# Editing a minibinder against a Mycolicibacterium anti-sigma-factor antagonist

Our target, an anti-sigma-factor antagonist from Mycolicibacterium: MHNLTLPQSRRNSASNITECEMAAYCTKWLAPSSAVLSVFGEIDAANWREFSDYVYLHLPHVRELVLDLTGVEFFGTAAFSAVHDVSTRAADEGIDWTVVPSRAVSRLLRICDPDAVLPIEESVASALLRLQRDPSDLLQIVAKAR

Our starting binder, 74 residues long: SKKKKTDFINISKPSGDKYELKIDATLEGNTLTLNVEIYKNGKFKKTVDETKEVENGQYEFTFEELKEYVRLVQ

Backbone model:
Amino acid sequence: MHNLTLPQSRRNSASNITECEMAAYCTKWLAPSSAVLSVFGEIDAANWREFSDYVYLHLPHVRELVLDLTGVEFFGTAAFSAVHDVSTRAADEGIDWTVVPSRAVSRLLRICDPDAVLPIEESVASALLRLQRDPSDLLQIVAKAR
Amino acid sequence: SKKKKTDFINISKPSGDKYELKIDATLEGNTLTLNVEIYKNGKFKKTVDETKEVENGQYEFTFEELKEYVRLVQ
């Protein structure tokens, strides 16, 4: 009965990357082949594969995708590499996709995507309007910045 | 008129624990009613019912609210 606490001390003692907080992922389907993927929390070296796998899971099923990163509070270079890999796959599959950054993501993109090759929209609402979809028909899940 | 949606939120902790929230949302006017089922590692744990007032037919979950749901079933 002593093991009520997950091995937090082990994770904390393993490396600085064990300070990574919770990550959350939400999928909202706009239509049978159109989705909004919303990501919350911190994406770094500790969890970038989980983030990448979540997005990749959807790619065979979408023709249109909004990657909503407005809830991302930390976004490391490993996370950028994952988004870049998704961008390559989306281009190969002919997926019409958009990334909506948080402030943290935008700061990293200015450094890592200097040629602005990622398809950016300023808000989920703008991304939906670009896809000719009415944002008012979708209950949106967004994280507020702390 | 009424609008209804079902959304799923997947939450992962560094421990490897995974949570899923199944959210049935009903919006009528500015009143949002939520039925949230919480699963931990594939096992149903709890249902939470909430009612909120929202603006312009839009609803926002805060990340703090998501963390609170997880804390209920940790």
């Amino acid at each position: 009965m002593h093991n009520l606490t997950l091995p937090q001390s082990r994770r904390n003692s393993a490396s600085n990357i064990t300070e990574c907080e919770m990550a959350a992922y939400c999928t909202k389907w706009l239509a049978p082949s159109s989705a909004v993927l919303s990501v919350f929390g911190e994406i770094d070296a500790a969890n970038w594969r989980e983030f990448s796998d979540y997005v990749y899971l959807h790619l065979p099923h979408v023709r249109e995708l909004v990657l909503d990163l407005t809830g991302v509070e930390f976004f490391g270079t490993a996370a950028f590499s994952a988004v870049h890999d998704v961008s390559t796959r989306a281009a190969d599959e002919g997926i019409d996709w958009t990334v909506v950054p948080s402030r943290a993501v935008s700061r990293l993109l200015r450094i890592c995507d200097p040629d602005a090759v990622l398809p950016i929209e300023e808000s989920v609402a703008s991304a939906l309007l670009r896809l000719q979809r009415d944002p008012s028909d979708l209950l949106q899940i967004v994280a507020k910045a702390r | 008129s009424k609008k209804k949606k079902t959304d799923f939120i997947n939450i992962s902790k560094p421990s490897g624990d995974k949570y899923e929230l199944k959210i049935d949302a009903t919006l009528e006017g500015n009143t949002l009613t939520l039925n949230v089922e919480i699963y931990k590692n594939g096992k149903f744990k709890k249902t939470v019912d909430e009612t909120k007032e929202v603006e312009n037919g839009q609803y926002e979950f805060t990340f703090e609210e998501l963390k609170e749901y997880v804390r209920l079933v940790q």

Every verdict on binding here, like every structure, comes from computation rather than measurement.

Let's look at the site. The binder's first strand pairs with a target strand at Ala23 and Tyr25. Beside it, target Met22, Ala24, Cys26 and Phe40 offer a nonpolar patch to the binder's strand and helix. Target Glu21 and Glu50 add negative charge, and the target's tail presents Leu139 and Ile141. Each round modifies the running best, and only edits that raise its ranking are carried forward.

## Asp17Tyr

We begin with Asp17Tyr, in the binder's second strand, and the design ranks lower. The aspartate has no stable target partner, and the variant cannot be placed reliably, so the contacts offer no explanation.

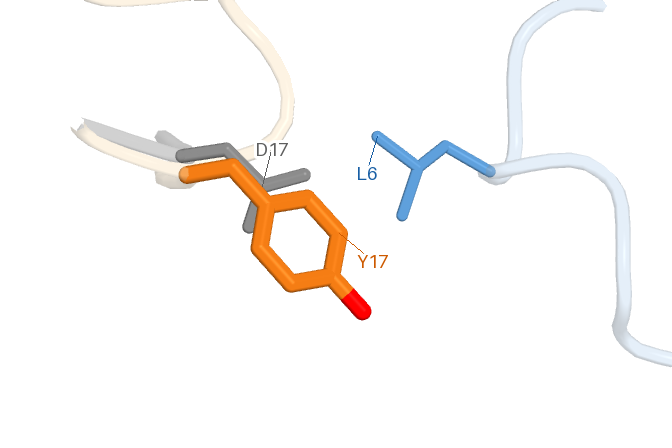
Asp17Tyr laid onto the earlier pose, with the old side chain gray, the new one orange and target Leu6 blue. In every panel, a dashed line is a polar contact in that particular model; some don't hold up in repeat predictions, and the text doesn't count them.

## Asn10Leu and Lys67Leu

Together, Asn10Leu and Lys67Leu are predicted to bind far worse. In the running best, binder Asn10 pairs its backbone with target Tyr25, while the helix's Lys67 forms a salt bridge with target Glu21 and leans on target Met22. Leucine cannot supply that charge, but with two edits and an uncertain pose, we cannot assign blame.

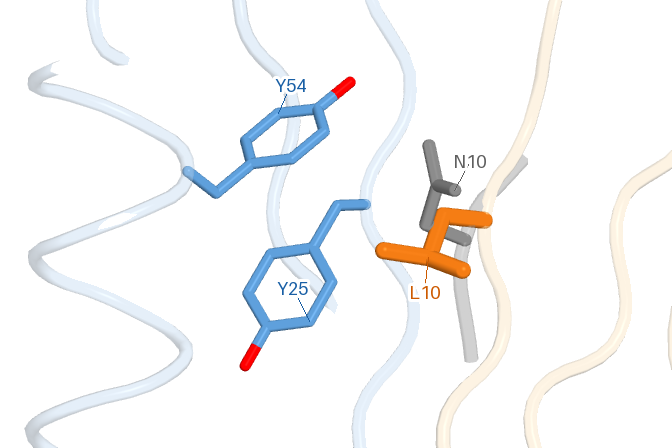
Asn10Leu with target Tyr25 and Tyr54.

## Pro14Tyr and Phe61Leu

With Pro14Tyr and Phe61Leu, both in binder loops, predicted affinity increases. Proline rests against target Cys20 and Glu21. In a shifted pose, tyrosine meets target Glu21 and Ala46 and makes a backbone hydrogen bond with the former. Replacing proline frees a backbone NH, which may help extend the strand pairing. Meanwhile, leucine gives up phenylalanine's contact with target Ile141. We cannot separate the edits, and both enter the running best.

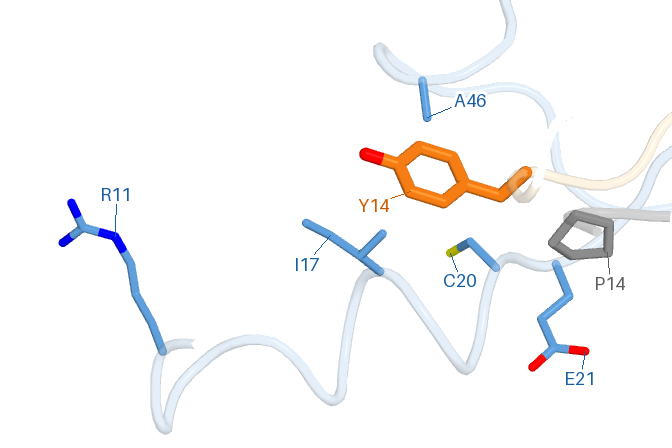
Pro14Tyr with target Cys20, Glu21 and Ala46.

## Ile9Phe and Tyr14Ile

The pair Ile9Phe and Tyr14Ile is predicted to be tolerated, ranking about the same. Phenylalanine retains the contact with target Cys26 and also reaches target Ile141. Isoleucine still touches target Glu21, but loses the backbone bond and target Ala46. A gain may offset a loss as the pose shifts. The running best stays.

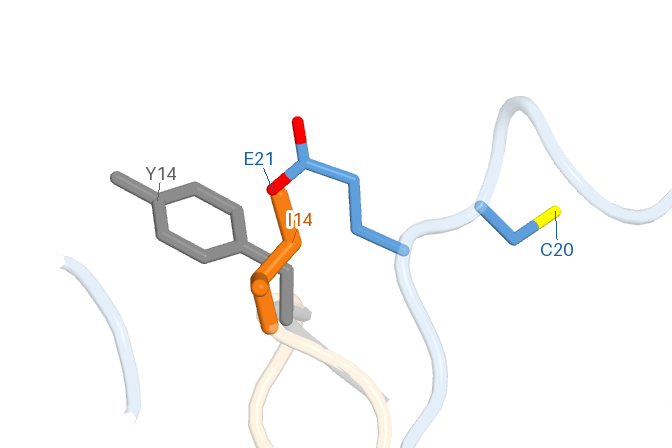
Tyr14Ile with target Cys20 and Glu21, the old binder laid onto the new pose.

## Lys13Leu

Lys13Leu lowers the ranking. Lysine lies against target Met22, whereas leucine sits at target Ala24. Its neighbours move too: binder Asn10 loses its pairing with target Tyr25, and binder Ile11 leaves target Met22 for Cys26 and Ile141. The strand seems to slide out of register.

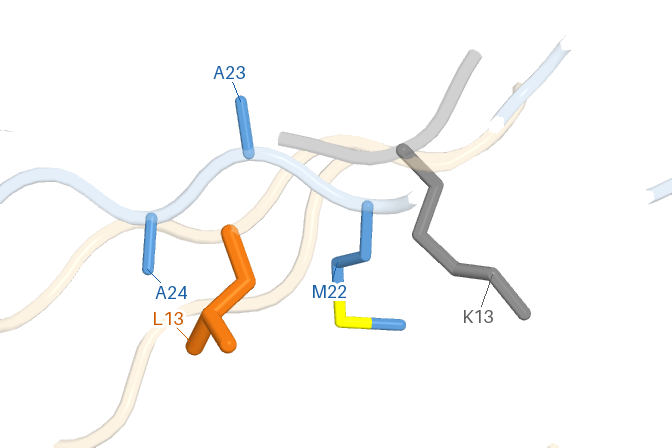
Lys13Leu with target Met22, Ala23 and Ala24, the old binder laid onto the new pose.

## Ser12Ile

Predicted affinity decreases with Ser12Ile. Serine pairs with the backbone of target Ala23 and hydrogen bonds to target Glu50. Isoleucine trades both for contact with target Ala24, and binder Lys18 loses its salt bridge to target Glu50. Nonpolar contact apparently does not repay those polar losses.

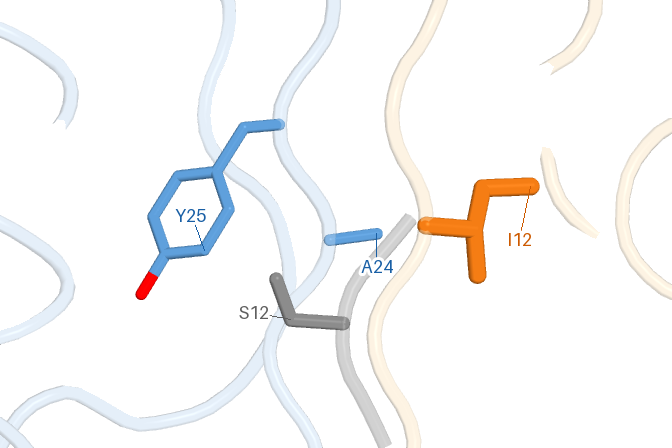
Ser12Ile with target Ala24 and Tyr25, the old binder laid onto the new pose.

## Phe8Leu and Asn10Ile

This round combines Phe8Leu with Asn10Ile and ranks far lower. Binder Phe8 only grazes the target strand, while leucine settles against target Cys26 and Ile141. The new Ile10 takes target Met22 and Ala24 away from binder Ile11, and the backbone bond with target Tyr25 passes from binder position 10 to 9. Added nonpolar side chains may invite a competing strand alignment.

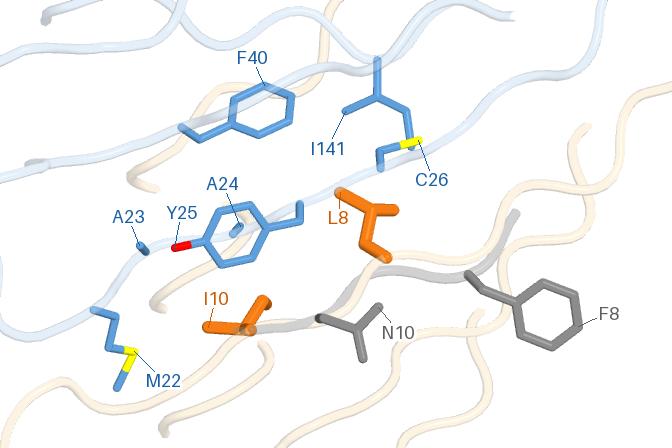
Phe8Leu and Asn10Ile with target Met22, Ala24, Tyr25, Cys26 and Ile141.

## Ile11Thr and Phe63Asp

Ile11Thr with Phe63Asp is predicted to be severely damaging. Binder Ile11 covers target Met22 and Ala24, and the helix's Phe63 covers target Met22, Phe40 and Gly41. The variant has no trustworthy pose, but polar and charged groups are costly to bury and probably suit this patch poorly.

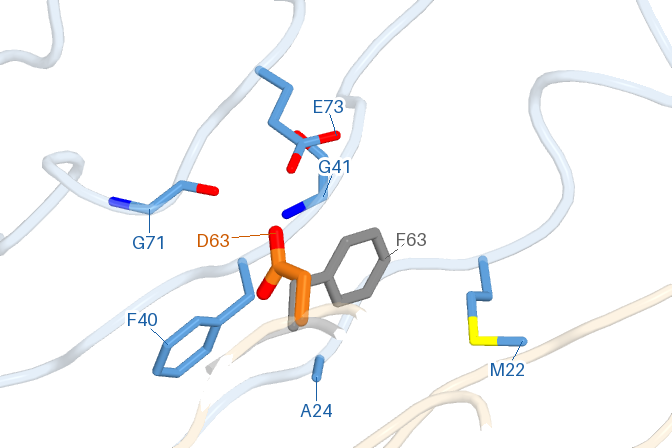
Phe63Asp laid onto the earlier pose, with target Met22, Phe40, Gly41 and Glu73.

## Lys5Trp

Lys5Trp, early in the first strand, is predicted to bind better. In the running best, this lysine has no lasting contact. Tryptophan lies against target Leu139, and binder Leu61 now reaches target Ile141. The broad ring plausibly helps hold the nonpolar tail, even though binder Glu64 approaches the like-charged target Glu73. We carry this edit forward.

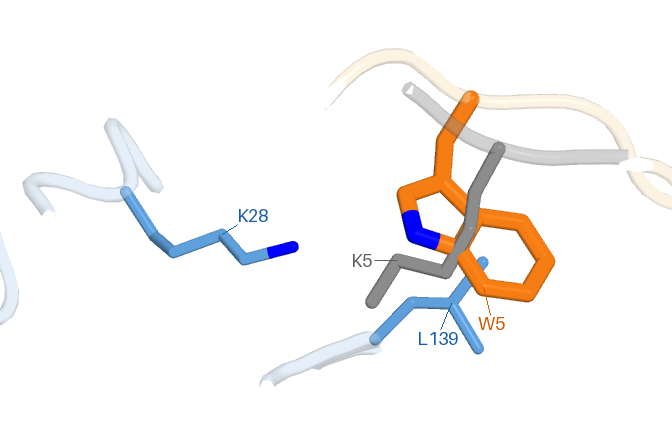
Lys5Trp with target Lys28 and Leu139.

## Ser12Asn and Lys13Tyr

With Ser12Asn and Lys13Tyr, predicted affinity decreases sharply. The pose shifts, though tyrosine preserves lysine's contact with target Met22. Asparagine keeps the backbone bond with target Ala23 but lacks serine's bond to target Glu50. Polarity alone may be insufficient here, although either edit could be responsible.

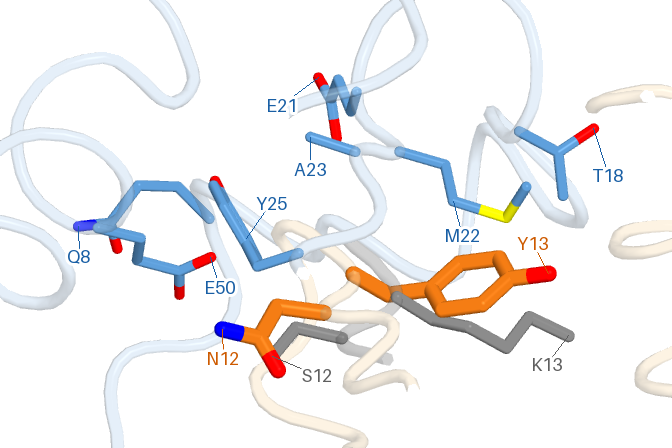
Ser12Asn and Lys13Tyr with target Met22, Ala23 and Glu50.

## Ile11Phe and Glu64Ile

Next come Ile11Phe and Glu64Ile, which rank far lower. In the helix, isoleucine removes the charge near target Glu73 and merely brushes target Lys144. The new Phe11 keeps target Ala24, but both it and binder Phe63 lose target Met22. Perhaps the ring fits this shared patch less well than isoleucine.

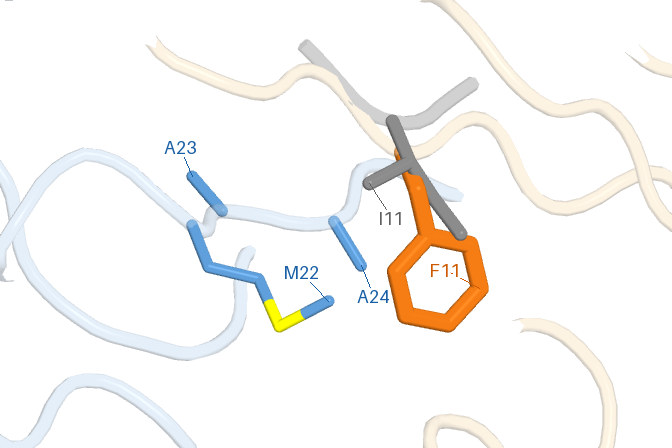
Ile11Phe with target Met22, Ala23 and Ala24.

## Lys18Ile

Lys18Ile, in the second strand, is predicted to bind worse. The lysine's salt bridge is absent from the current running best, and isoleucine finds no consistent partner either. The contacts leave this result unexplained.

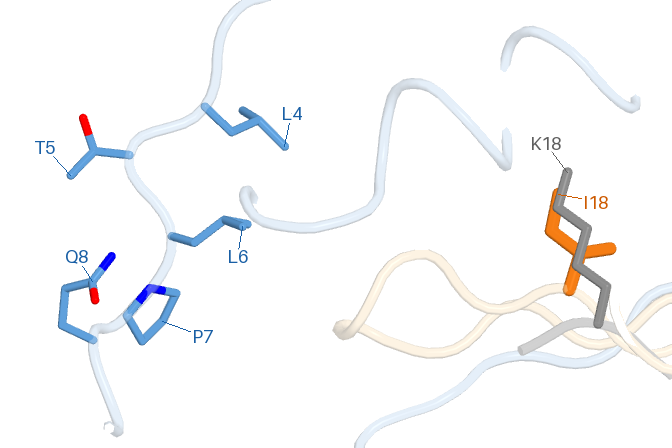
Lys18Ile with target residues Leu4 through Gln8.

## Phe8His and Ser12Val

The ranking drops steeply with Phe8His and Ser12Val. Histidine, like phenylalanine, only skims the target strand. Valine maintains the pairing with target Ala23 and touches target Glu50, but has no hydroxyl to bond with it. That lost bond is common to the isoleucine, asparagine and valine variants, making it a reasonable suspect.

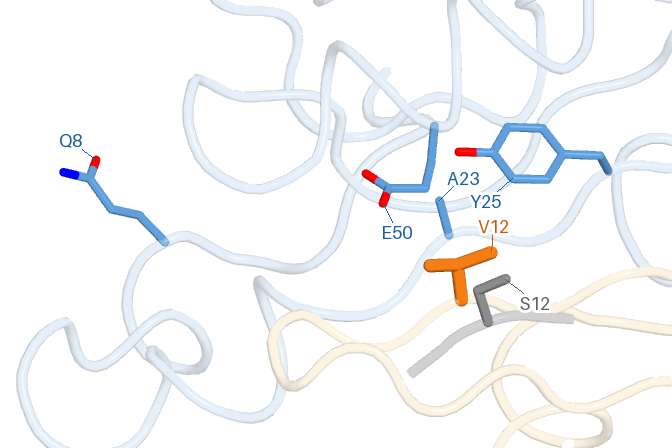
Ser12Val with target Ala23, Tyr25 and Glu50.

## Thr62Tyr

Thr62Tyr, just before the helix, is predicted to bind much worse. Threonine rests on target Lys144, while tyrosine holds no contact. The pose shifts, binder Ile11 and Lys13 leave target Met22, and binder Phe8 pairs with target Thr27. Extra bulk in this loop seems to disturb the whole arrangement.

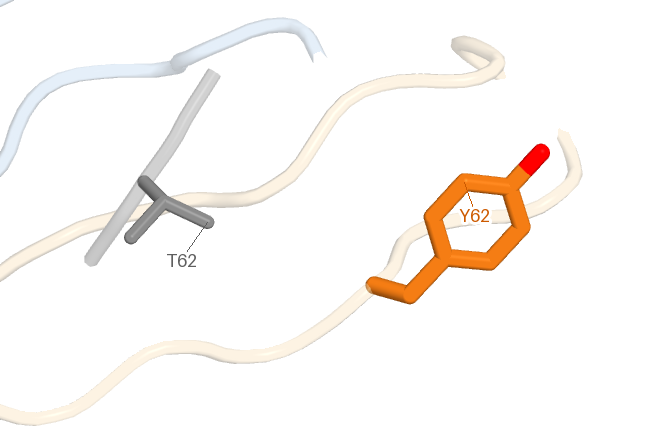
Thr62Tyr, with the old binder laid onto the new pose.

## Lys18Tyr and Lys67Leu

Combining Lys18Tyr with Lys67Leu is predicted to be highly damaging. Tyrosine gains target Gln8, and leucine keeps lysine's contact with target Met22. The cost may lie elsewhere: binder Ile11 loses target Met22, and binder Tyr14 loses target Asn47 and its hydrogen bond to target Asp44. Neither round containing Lys67Leu isolates its effect.

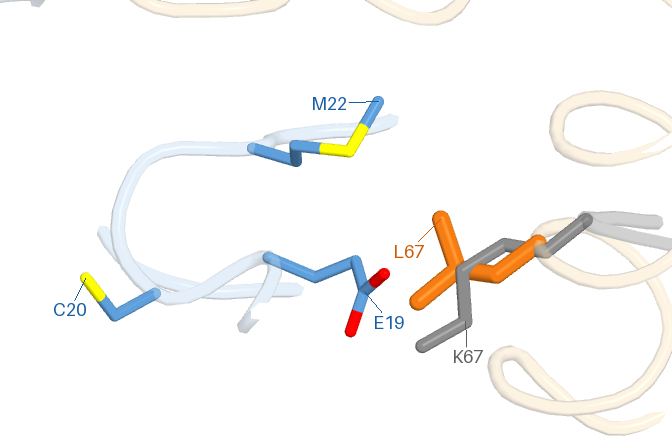
Lys67Leu with target Glu19, Cys20 and Met22.

## Trp5Met and Glu60Leu

Trp5Met and Glu60Leu together rank far lower. Methionine loses tryptophan's hold on target Leu139. Binder position 60 leaves target Val142 for target Thr27, Trp29, Leu57 and His58, in a different pose. Losing an anchor while adding a nonpolar side chain may redirect the binder.

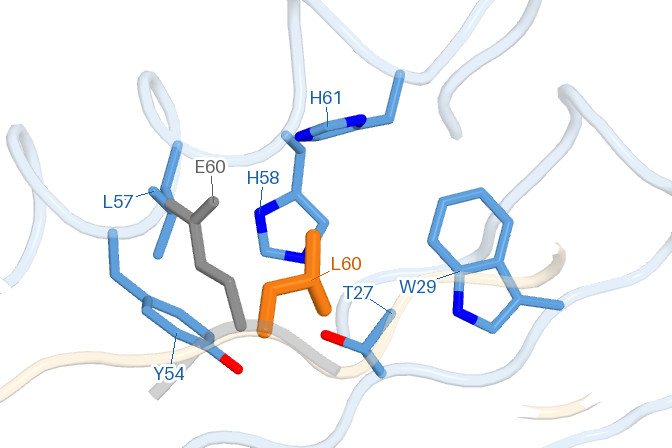
Glu60Leu with target Thr27, Trp29, Leu57 and His58, the old binder laid onto the new pose.

## Tyr59Pro

Tyr59Pro ranks higher and joins the running best. Tyrosine contacts target Gln140, whereas proline, in a shifted pose, meets target Leu139. Binder Glu60 picks up target Gln140, and binder Trp5 adds target Leu138 and a hydrogen bond to the backbone of target Asp137. Binder Leu61 leaves target Ile141, and binder Glu64 moves clear of target Glu73. Proline restricts the backbone, and may shape this loop to receive the tail.

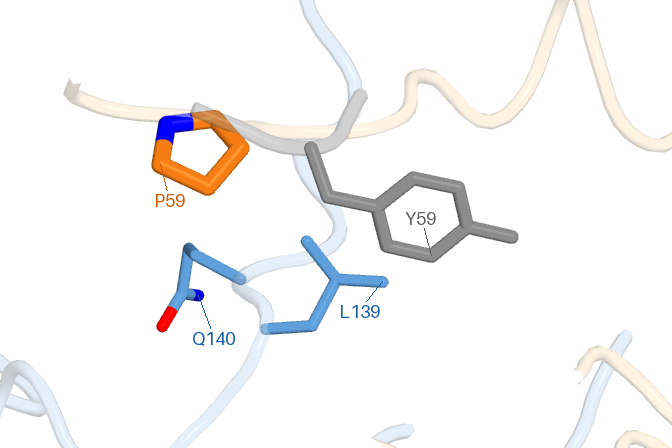
Tyr59Pro with target Leu139 and Gln140.

## Lys5Trp, Pro14Tyr, Tyr59Pro and Phe61Leu together

The overall best carries these four edits, ranks far above the start and has a confidently predicted interface: SKKKWTDFINISKYSGDKYELKIDATLEGNTLTLNVEIYKNGKFKKTVDETKEVENGQPELTFEELKEYVRLVQ

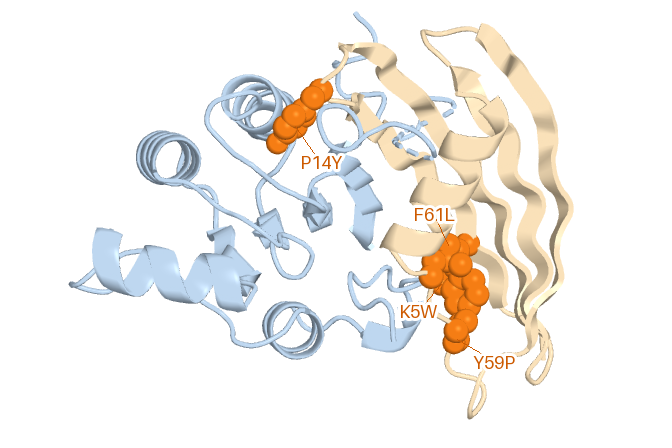
The final complex, with the target pale blue, the binder pale orange and the changed side chains as orange spheres.

So what does this target want? The predictions favor a strand held in register, with binder positions 10, 12 and 14 paired to target Tyr25, Ala23 and Glu21. They favor serine's small hydroxyl at 12, facing target Glu50. Tyrosine suits position 14, though its contribution is never isolated. Over the target's nonpolar patch, they favor aliphatic Ile9 and Ile11 and aromatic Phe63, with binder Lys13, Lys67 and Val70 also lining target Met22.

For the target's tail, they favor a large aromatic at binder position 5 and proline at 59, with the backbones of binder Leu61 and Phe63 bonding along it.

They disfavor replacing Ser12 or putting a bulky ring at 62. With less certainty, since most of these edits come in pairs, they also disfavor polar groups at 11 and 63, a ring at 11, and new nonpolar side chains at 10, 13 or 60 that may draw the binder into another alignment.